Mutational analysis of a nanobody designed against a DUF427 domain-containing protein

The target is a DUF427 domain-containing protein from an uncultured Shewanella sp.

Target sequence: MSELTQHYADIKPSSQHVQFMLDGVIVANSHQALILKEVSPKGEFPPVWYIPVGDIIGTYLDKTNLHTFCPIKGEASYYSMNVNGTVYDNIVWYYSDPLPPVAAIKGYVSFDLSRVSHSIIS

Starting nanobody (VHH) sequence, numbered sequentially: QVQLVESGGGLVQPGGSLRLSCVDSRSTVSYHNMNWYRQAPGKERELVAALSWDGITHYADSVKGRFTISRDNAKNTVYLQMRDLKPEDTAVYYCNLVEPSSATISPWGQGTQVTVSS

Modelled complex:
């Protein structure tokens, strides 16, 4: 048996209201978040919030040409955000064609939480 | 925060070989997905090779069979072995670490120039 059979993701809907902020500006609000937990033979990773792309204030987004790869999620694509005249490069990612283990996150985005803050409202 | 330094670039004739290195002086590469990108003048930065922290590789079609990505966790170093180099491979090469679950990318380094000319 290979170690790859132990690499998986678990995705659960959240009933919480989550708000994302950057540079003092609310950039997203959602009541429809998904929480992705990724587990591998070498460890568990912190949960990752995904929200529908429609819950982002789209006037801040610019698609970039950056791509990254994950063997169980597929190819990630990125947006930069322009907030208060500052460009934050590749701060949002999404999977346009997610692999079957994470198919539920199609149409969802997530944020670099080292730069974007978030709050649970309810 | 991750800080990456690329090295090993240079001038090489077509058909030659180079090995690029990427050193992470502040964290371990064993916990991250690793990527090499390149950017030619006037072009956008493109993914060349990827190595997941659990050992899965991916390559751009233009370099498949010629380039090999690897890592040495004891040295916190990622390598890109380039063989059968072509003028089209001329670019600044950058490495980058990606958190496996969050897809958050490391800050870009200065890169290393590879020039392939006769």
């Amino acid at each position: 048996m290979s170690e790859l059979t132990q690499h998986y993701a678990d995705i659960k809907p959240s009933s919480q209201h989550v708000q994302f902020m950057l540079d003092g500006v609310i950039v997203a609000n959602s009541h429809q978040a998904l929480i992705l937990k990724e587990v591998s033979p070498k460890g568990e990773f912190p949960p990752v919030w995904y929200i529908p792309v429609g819950d982002i204030i789209g006037t801040y987004l610019d698609k970039t040409n950056l791509h990254t790869f994950c063997p169980i999620k597929g190819e990630a694509s990125y947006y930069s955000m322009n907030v208060n005249g500052t460009v934050y490069d590749n701060i949002v990612w999404y999977y346009s064609d997610p692999l079957p283990p994470v198919a539920a996150i199609k149409g969802y985005v997530s944020f670099d939480l080292s730069r974007v803050s978030h709050s649970i409202i309810s | 925060q991750v800080q990456l330094v690329e090295s090993g670039g240079g001038l090489v004739q077509p058909g030659g070989s180079l090995r690029l290195s990427c050193v992470d002086s502040r964290s371990t590469v064993s916990y991250h997905n690793m990527n090499w990108y390149r950017q030619a003048p006037g072009k956008e930065r493109e993914l060349v090779a990827a190595l997941s922290w659990d050992g899965i590789t991916h390559y751009a079609d233009s370099v498949k069979g010629r380039f090999t990505i690897s890592r040495d966790n004891a040295k916190n170093t990622v390598y890109l072995q380039m063989r059968d180099l072509k003028p089209e491979d001329t670019a600044v090469y950058y490495c980058n670490l990606v958190e496996p679950s969050s897809a958050t990318i490391s800050p870009w380094g200065q890169g290393t120039q590879v020039t392939v000319s006769s």

Every structure and effect below comes from computing and comparing predicted interfaces, and none is measured.

(1) The predicted effect on affinity of D54->Y with H58->V, both in CDR2, is detrimental. In the starting nanobody, which serves as the parent sequence, D54 only grazes target H7 and P71, and H58 only grazes target F69. Y54 packs against target H7 and hydrogen-bonds to it, V58 rests on target F69, and binder A103 gains packing against target Y78. These closer contacts do not explain the decline, and neither mutation can be blamed alone. Both are discarded.

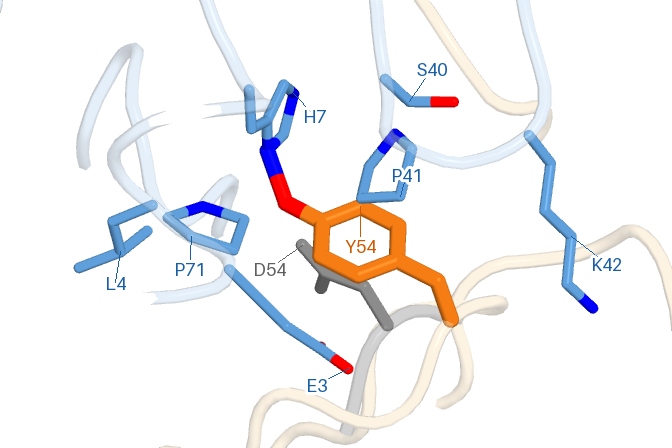
D54->Y near target H7, K42 and P71, with the old side chain in gray, the new one in orange and target residues in blue. Only one of the repeated predictions is pictured each time, with dashes for its possible hydrogen bonds; the text goes by what most predictions agree on, which may be fewer bonds.

(2) The S102->H variant is predicted to bind the target less avidly than the parent sequence. S102, in CDR3, lies against target W93, and the histidine keeps that contact while also reaching target P46 and V48. One possible reading is that a bulky ring costs more at this point in the loop than its added contacts return. The serine stays.

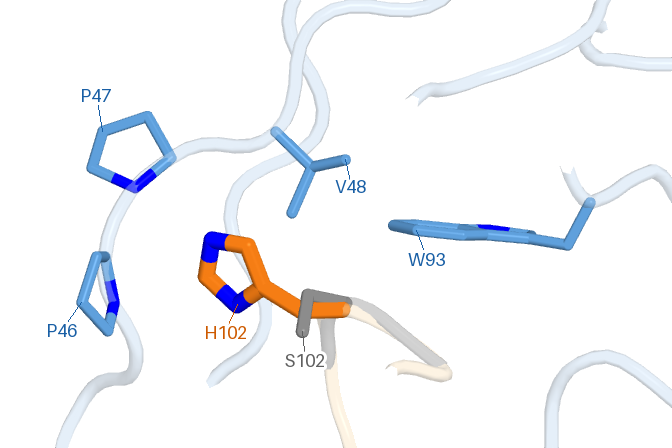
S102->H beside target P46, V48 and W93.

(3) Against the target, the Y31->F form is expected to perform on a par with the parent sequence. Y31, in CDR1, leans on target F45, whereas the phenylalanine, which lacks only the hydroxyl, makes no lasting contact with the target. This suggests that the contact contributes little in this pose. The mutation is not carried forward.

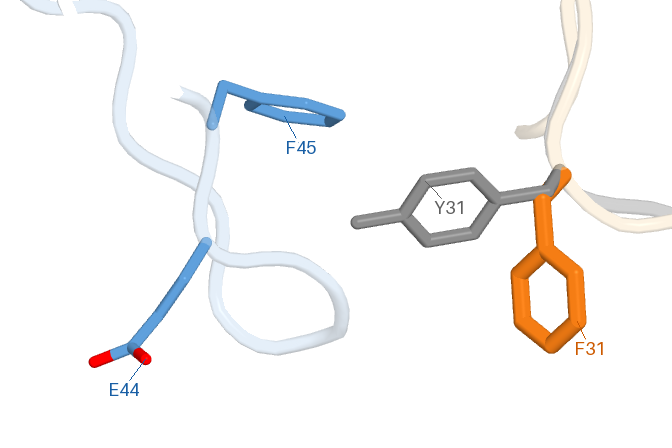
Y31->F with target E44 and F45.

(4) D54->E with I56->F leaves predicted binding essentially unchanged. In CDR2, the longer E54 packs against target H7 and hydrogen-bonds to it, where D54 only brushes it, and F56 covers target P71 as I56 does. The pair preserves an acid at position 54 and a hydrophobic group at position 56, which may be why it is tolerated, although opposing effects could also cancel. The parent sequence is retained.

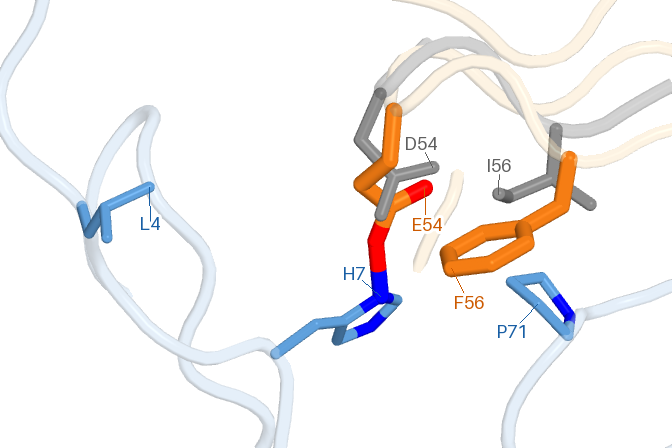
D54->E and I56->F with target L4, H7 and P71.

(5) The expected effect on affinity of P100->G with S101->R, in CDR3, is detrimental. P100 sits against target F45 and hydrogen-bonds through its backbone to target K73, but the glycine hardly engages either. S101 contacts target E38 and F45, while R101 lies along target F45, P46 and V48. The pose shifts: CDR2 gains contacts, but binder framework residues Y37 and E44 lose their packing against target L66 and N65, respectively. Exchanging a rigid proline for glycine may loosen the loop, though the arginine could contribute as well. Neither mutation is kept.

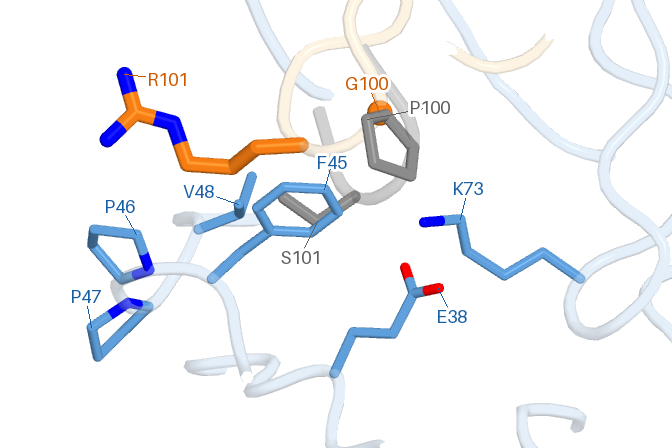
P100->G and S101->R among target E38, F45, P46, V48 and K73.

(6) The W53->F variant is predicted to bind the target more avidly than the parent sequence. W53, in CDR2, contacts target S40, K42 and F45. The phenylalanine stays on target S40 and F45 and meets H7 in place of K42. The smaller ring plausibly fits better between target H7 and F45 while preserving aromatic packing. This variant becomes the parent sequence.

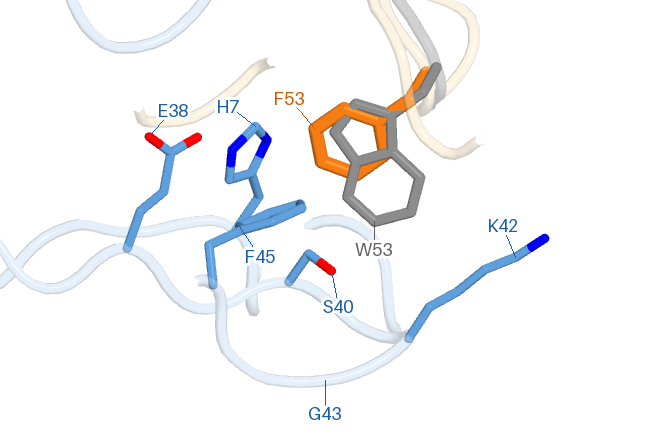
W53->F with target H7, S40, K42 and F45.

(7) Against the target, the A103->L form is expected to perform worse than the parent sequence. A103, in CDR3, touches target W93 and makes a main-chain hydrogen bond to target Y78. Leucine keeps the W93 contact but loses that bond, and the neighboring binder S102 comes away from target W93. New contacts from binder S30 to target K42 and from binder L47 to target H67 do not compensate. The larger side chain probably displaces the loop backbone, and the alanine is retained.

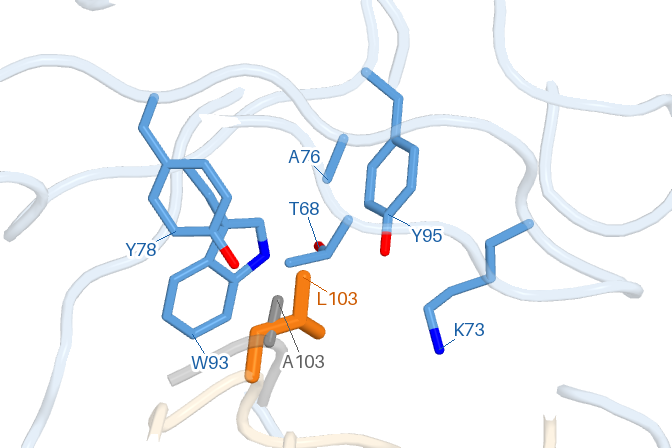
A103->L near target K73, Y78, W93 and Y95.

(8) I105->W weakens predicted binding to the target. I105, in CDR3, nestles against target L66 and Y78. The tryptophan still reaches L66 but exchanges Y78 for target N90, packing against that residue and hydrogen-bonding to its backbone. The compact aliphatic side chain appears to suit this hydrophobic patch better than a large indole, even one that adds a polar contact. The mutation is dropped.

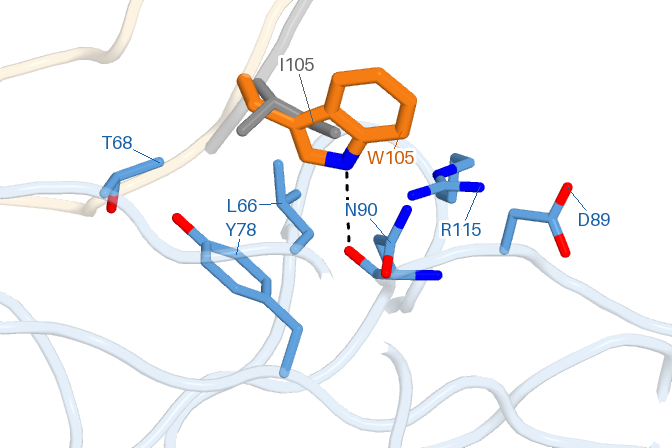
I105->W with target L66, Y78 and N90.

(9) The predicted effect on affinity of T104->P is beneficial. T104, in CDR3, contacts target D112, whereas the proline settles against target Y78, N90 and W93, and the pose shifts. Binder N35 now packs against target F69 and hydrogen-bonds to its backbone. Binder Y37 leaves target L66 and exchanges its bond to the backbone of target H67 for packing against that residue, while binder E44 loses its hydrogen bond to target N65. Proline restricts the backbone and offers a nonpolar ring to the target's aromatic side chains, and both properties may favor the new arrangement. The variant becomes the parent sequence, which now carries F53 and P104.

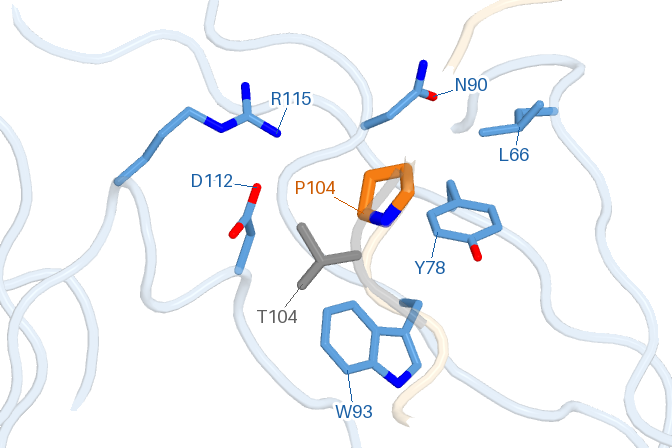
T104->P among target Y78, N90, W93 and D112.

(10) The variant combining P100->Y and S102->G is predicted to bind far less avidly than the parent sequence. Y100 still meets target F45 but lacks the backbone hydrogen bond from P100 to target K73. In the current parent, S102 lies on target W93 and hydrogen-bonds to target Y95 and, through its backbone, to target Y78, whereas G102 only skims target V48 and W93. The pose shifts, with binder N35 leaving target F69 and binder Y37 giving up a hydrogen bond to target E75 as it returns to target L66. CDR3 may lose the shape that supports the parent's pose, but this variant cannot apportion the loss between its mutations. It is discarded.

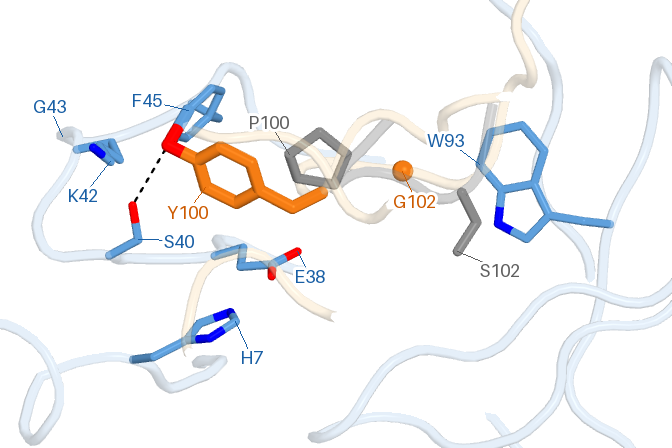
P100->Y and S102->G with target E38, F45 and W93.

(11) Against the target, the form carrying I56->L and S102->G is expected to perform better than the parent sequence. L56 contacts target H7 and P71, as I56 does in the parent, and nearby binder D54 gains packing against target K42. G102 gives up the serine's contacts with target W93 and Y95 but keeps the backbone hydrogen bond to target Y78. The gain could reflect a better fit of CDR2, an easier turn in CDR3, or both. Because glycine is accommodated here, P100->Y is the likelier cause of the loss in variant 10. Both mutations enter the parent sequence.

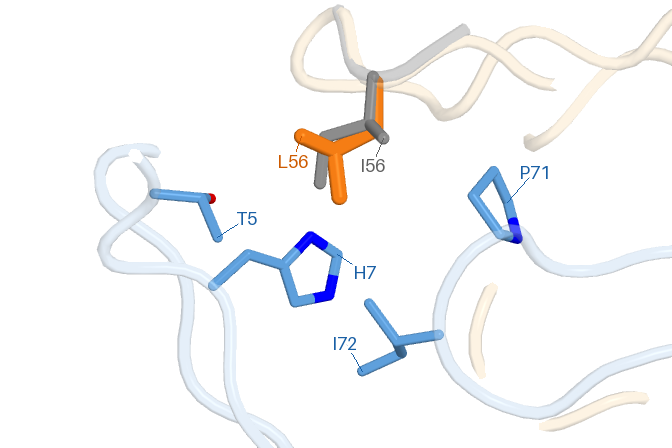
I56->L beside target H7, P71 and I72.

(12) D54->Q greatly weakens predicted binding to the target. In the parent sequence, D54 hydrogen-bonds to target H7 and lies against both H7 and K42. The variant cannot be placed reliably on the target, so the glutamine's contacts are unknown. A negative charge near the target's lysine and histidine may matter, which would agree with the tolerance of glutamate in variant 4 and the decline with tyrosine in variant 1, although each of those carries a second mutation on an earlier parent. The aspartate stays.

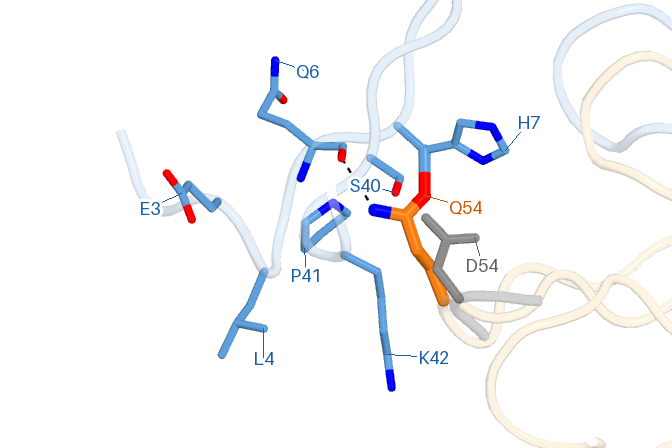
D54->Q with target H7, P41 and K42.

(13) The computed effect on affinity of G102->K is detrimental. The glycine's backbone hydrogen bond to target Y78 disappears, and the lysine makes only glancing contact with target W93. The disturbance spreads along CDR3: P100 and S101 lose their backbone bonds to target K73 and W93, respectively, and P104 parts from target N90. Together with the histidine in variant 2, this suggests that the loop needs a small residue here to lie close to the target. The glycine is kept.

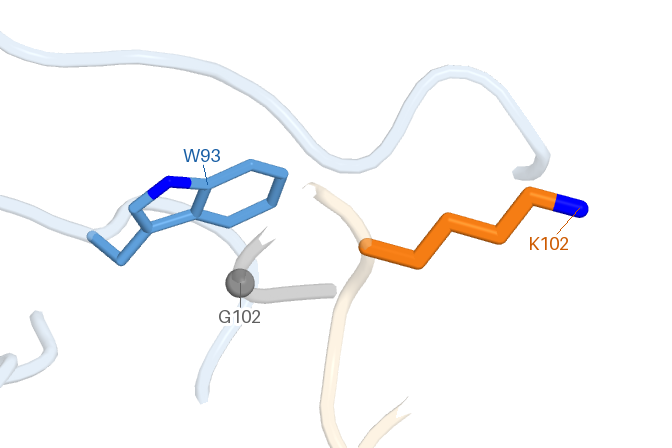
G102->K near target W93, with the parent binder superimposed on the variant's pose.

(14) The L56->E variant is predicted to bind the target far less avidly than the parent sequence. L56 covers target H7 and P71, while the glutamate leaves H7 and scarcely reaches P71. In the binder framework, Y37 loses its packing against target T68 and its bond to target E75, bonding to the backbone of target H67 instead, and W108 separates from target H67. Isoleucine, phenylalanine and leucine at position 56 all pack against target P71, so a charged group seems poorly matched to that nonpolar ring. The mutation is rejected.

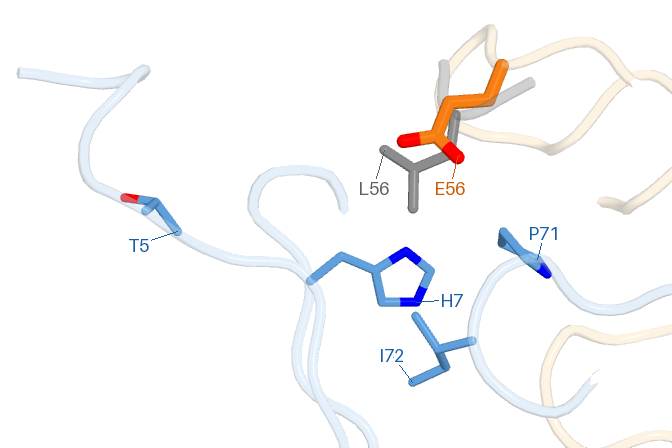
L56->E beside target H7, P71 and I72.

(15) Against the target, the P104->V form is expected to perform far worse than the parent sequence. Of the proline's target partners, Y78, N90 and W93, valine keeps only Y78. Binder N35 releases target F69, and contacts of the starting design reappear, with binder Y37 on target L66 and the H67 backbone and binder E44 on target N65. Valine is nonpolar and similar in size to proline, so hydrophobicity alone appears insufficient, and the ring's shape or its restraint on the backbone probably matters. The proline is retained.

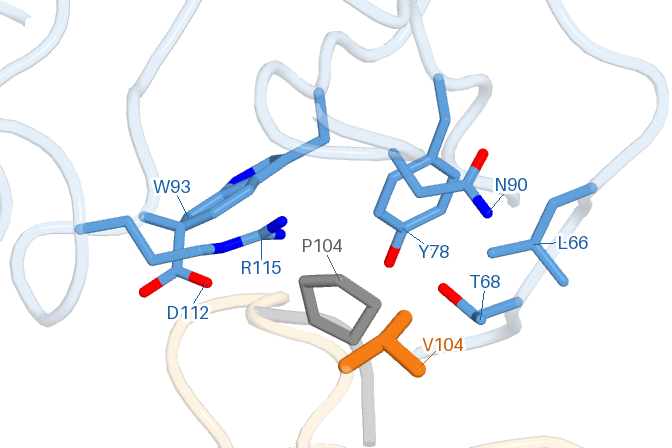
P104->V among target L66, Y78, N90 and W93.

(16) S101->A with P104->K sharply weakens predicted binding. The backbone of S101 hydrogen-bonds to target W93, whereas A101 bonds through its backbone to target K73 and touches target F45. K104 lies against target W93 and D112 but loses the proline's contacts with target Y78 and N90. The pose shifts, and binder N35 again leaves target F69 as binder Y37 returns to target L66. The resemblance to variant 15 points to removal of the proline, although a contribution from A101 cannot be excluded. Neither mutation is carried forward.

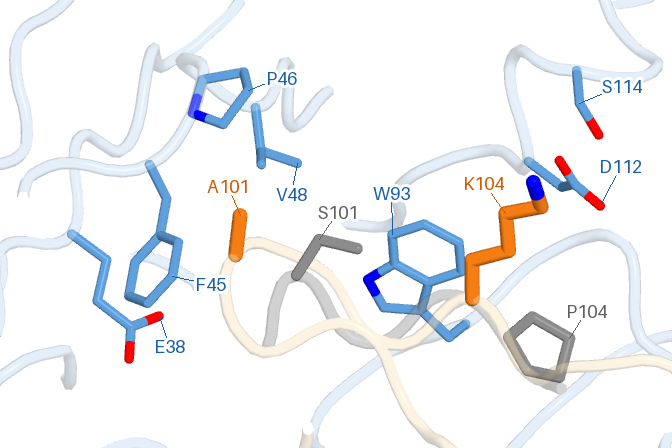
S101->A and P104->K with target F45, W93 and D112.

(17) The predicted effect on affinity of N33->A, in CDR1, is strongly detrimental. N33 only brushes target F69 and C70, and the alanine still brushes F69, so direct contacts do not explain a loss this large. Elsewhere, binder Y37, D54 and W108 lose their packing against target T68, K42 and H67, respectively, while Y37 finds the backbone of target H67 and D54 finds target P41. The asparagine may help to organize the binder's own loops. It remains in the parent sequence.

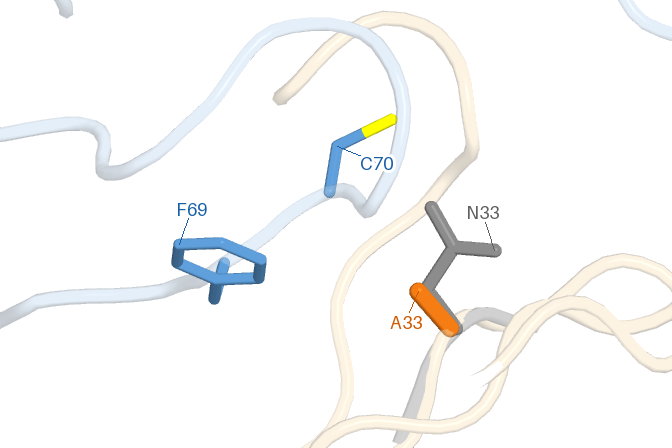
N33->A near target F69 and C70.

(18) The P100->I variant is expected to bind the target far less avidly than the parent sequence. Isoleucine preserves the proline's packing against target F45 and its backbone bond to target K73, and it adds contact with target E38. The losses lie farther away: binder P104 leaves target W93, binder Y37 loses its bond to the backbone of target T68, and binder W108 leaves target H67. Proline therefore seems to act by shaping CDR3, an inference consistent with the declines seen with glycine and tyrosine in variants 5 and 10. The mutation is discarded.

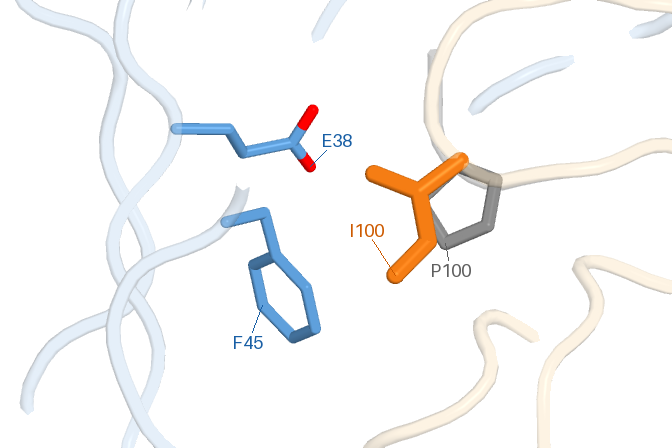
P100->I beside target E38 and F45.

(19) Against the target, the N96->A form is predicted to perform far worse than the parent sequence. N96, at the base of CDR3, hydrogen-bonds to the backbone of target H67, while the alanine has no polar side-chain group and makes no persistent contact. Binder Y37 bonds to that backbone instead, abandoning target T68 and E75. The asparagine thus appears both to anchor this stretch of the target and to leave Y37 free for its other partners. The parent sequence is unchanged.

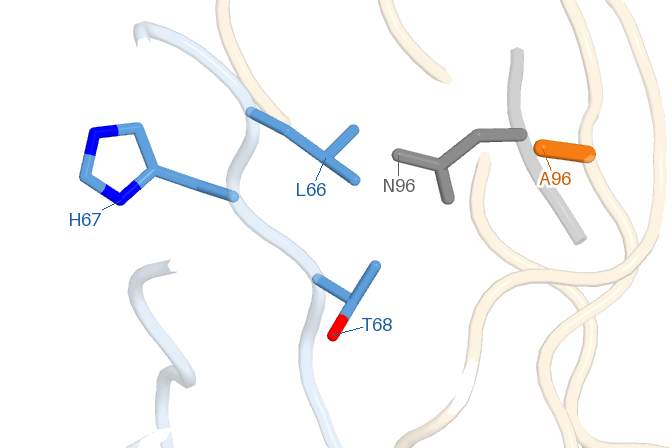
N96->A with target L66, H67 and T68.

The best design overall is variant 11, which carries W53->F, I56->L, S102->G and T104->P. It is predicted to bind far better than the starting nanobody, and its interface is modelled with confidence.

Final sequence: QVQLVESGGGLVQPGGSLRLSCVDSRSTVSYHNMNWYRQAPGKERELVAALSFDGLTHYADSVKGRFTISRDNAKNTVYLQMRDLKPEDTAVYYCNLVEPSGAPISPWGQGTQVTVSS

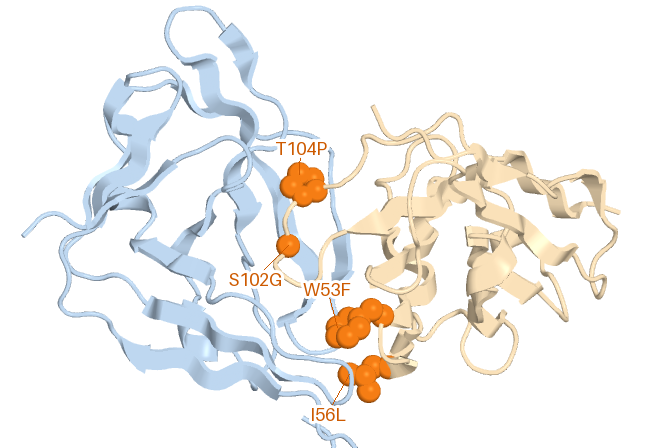
The final complex, with the target in pale blue, the binder in pale orange and the side chains that differ from the start as orange spheres.

Against this target, the predictions favor a CDR3 that presents its backbone through prolines and small side chains. Binder P100 rests on target F45, and P104 on target Y78, N90 and W93, while the main chain of P100, S101 and G102 hydrogen-bonds to target K73, W93 and Y78, respectively. In CDR2, they favor phenylalanine over tryptophan at position 53 between target H7 and F45, an acid at position 54 beside target H7 and K42, and a hydrophobic residue such as leucine at position 56 on target P71. Along target residues 65 to 69, the favored pose has binder N35, Y37, N96 and W108 hydrogen-bonding to the target backbone, with binder L47, A50 and H58 gathered around target F69. The predictions disfavor replacing either proline, placing large side chains at positions 102, 103 or 105, removing the charge at position 54, introducing an acid at position 56, and trimming N33 or N96 to alanine. Added contacts at a mutated residue do not reliably improve predicted binding, so each mutation is best judged by its effect on the whole interface.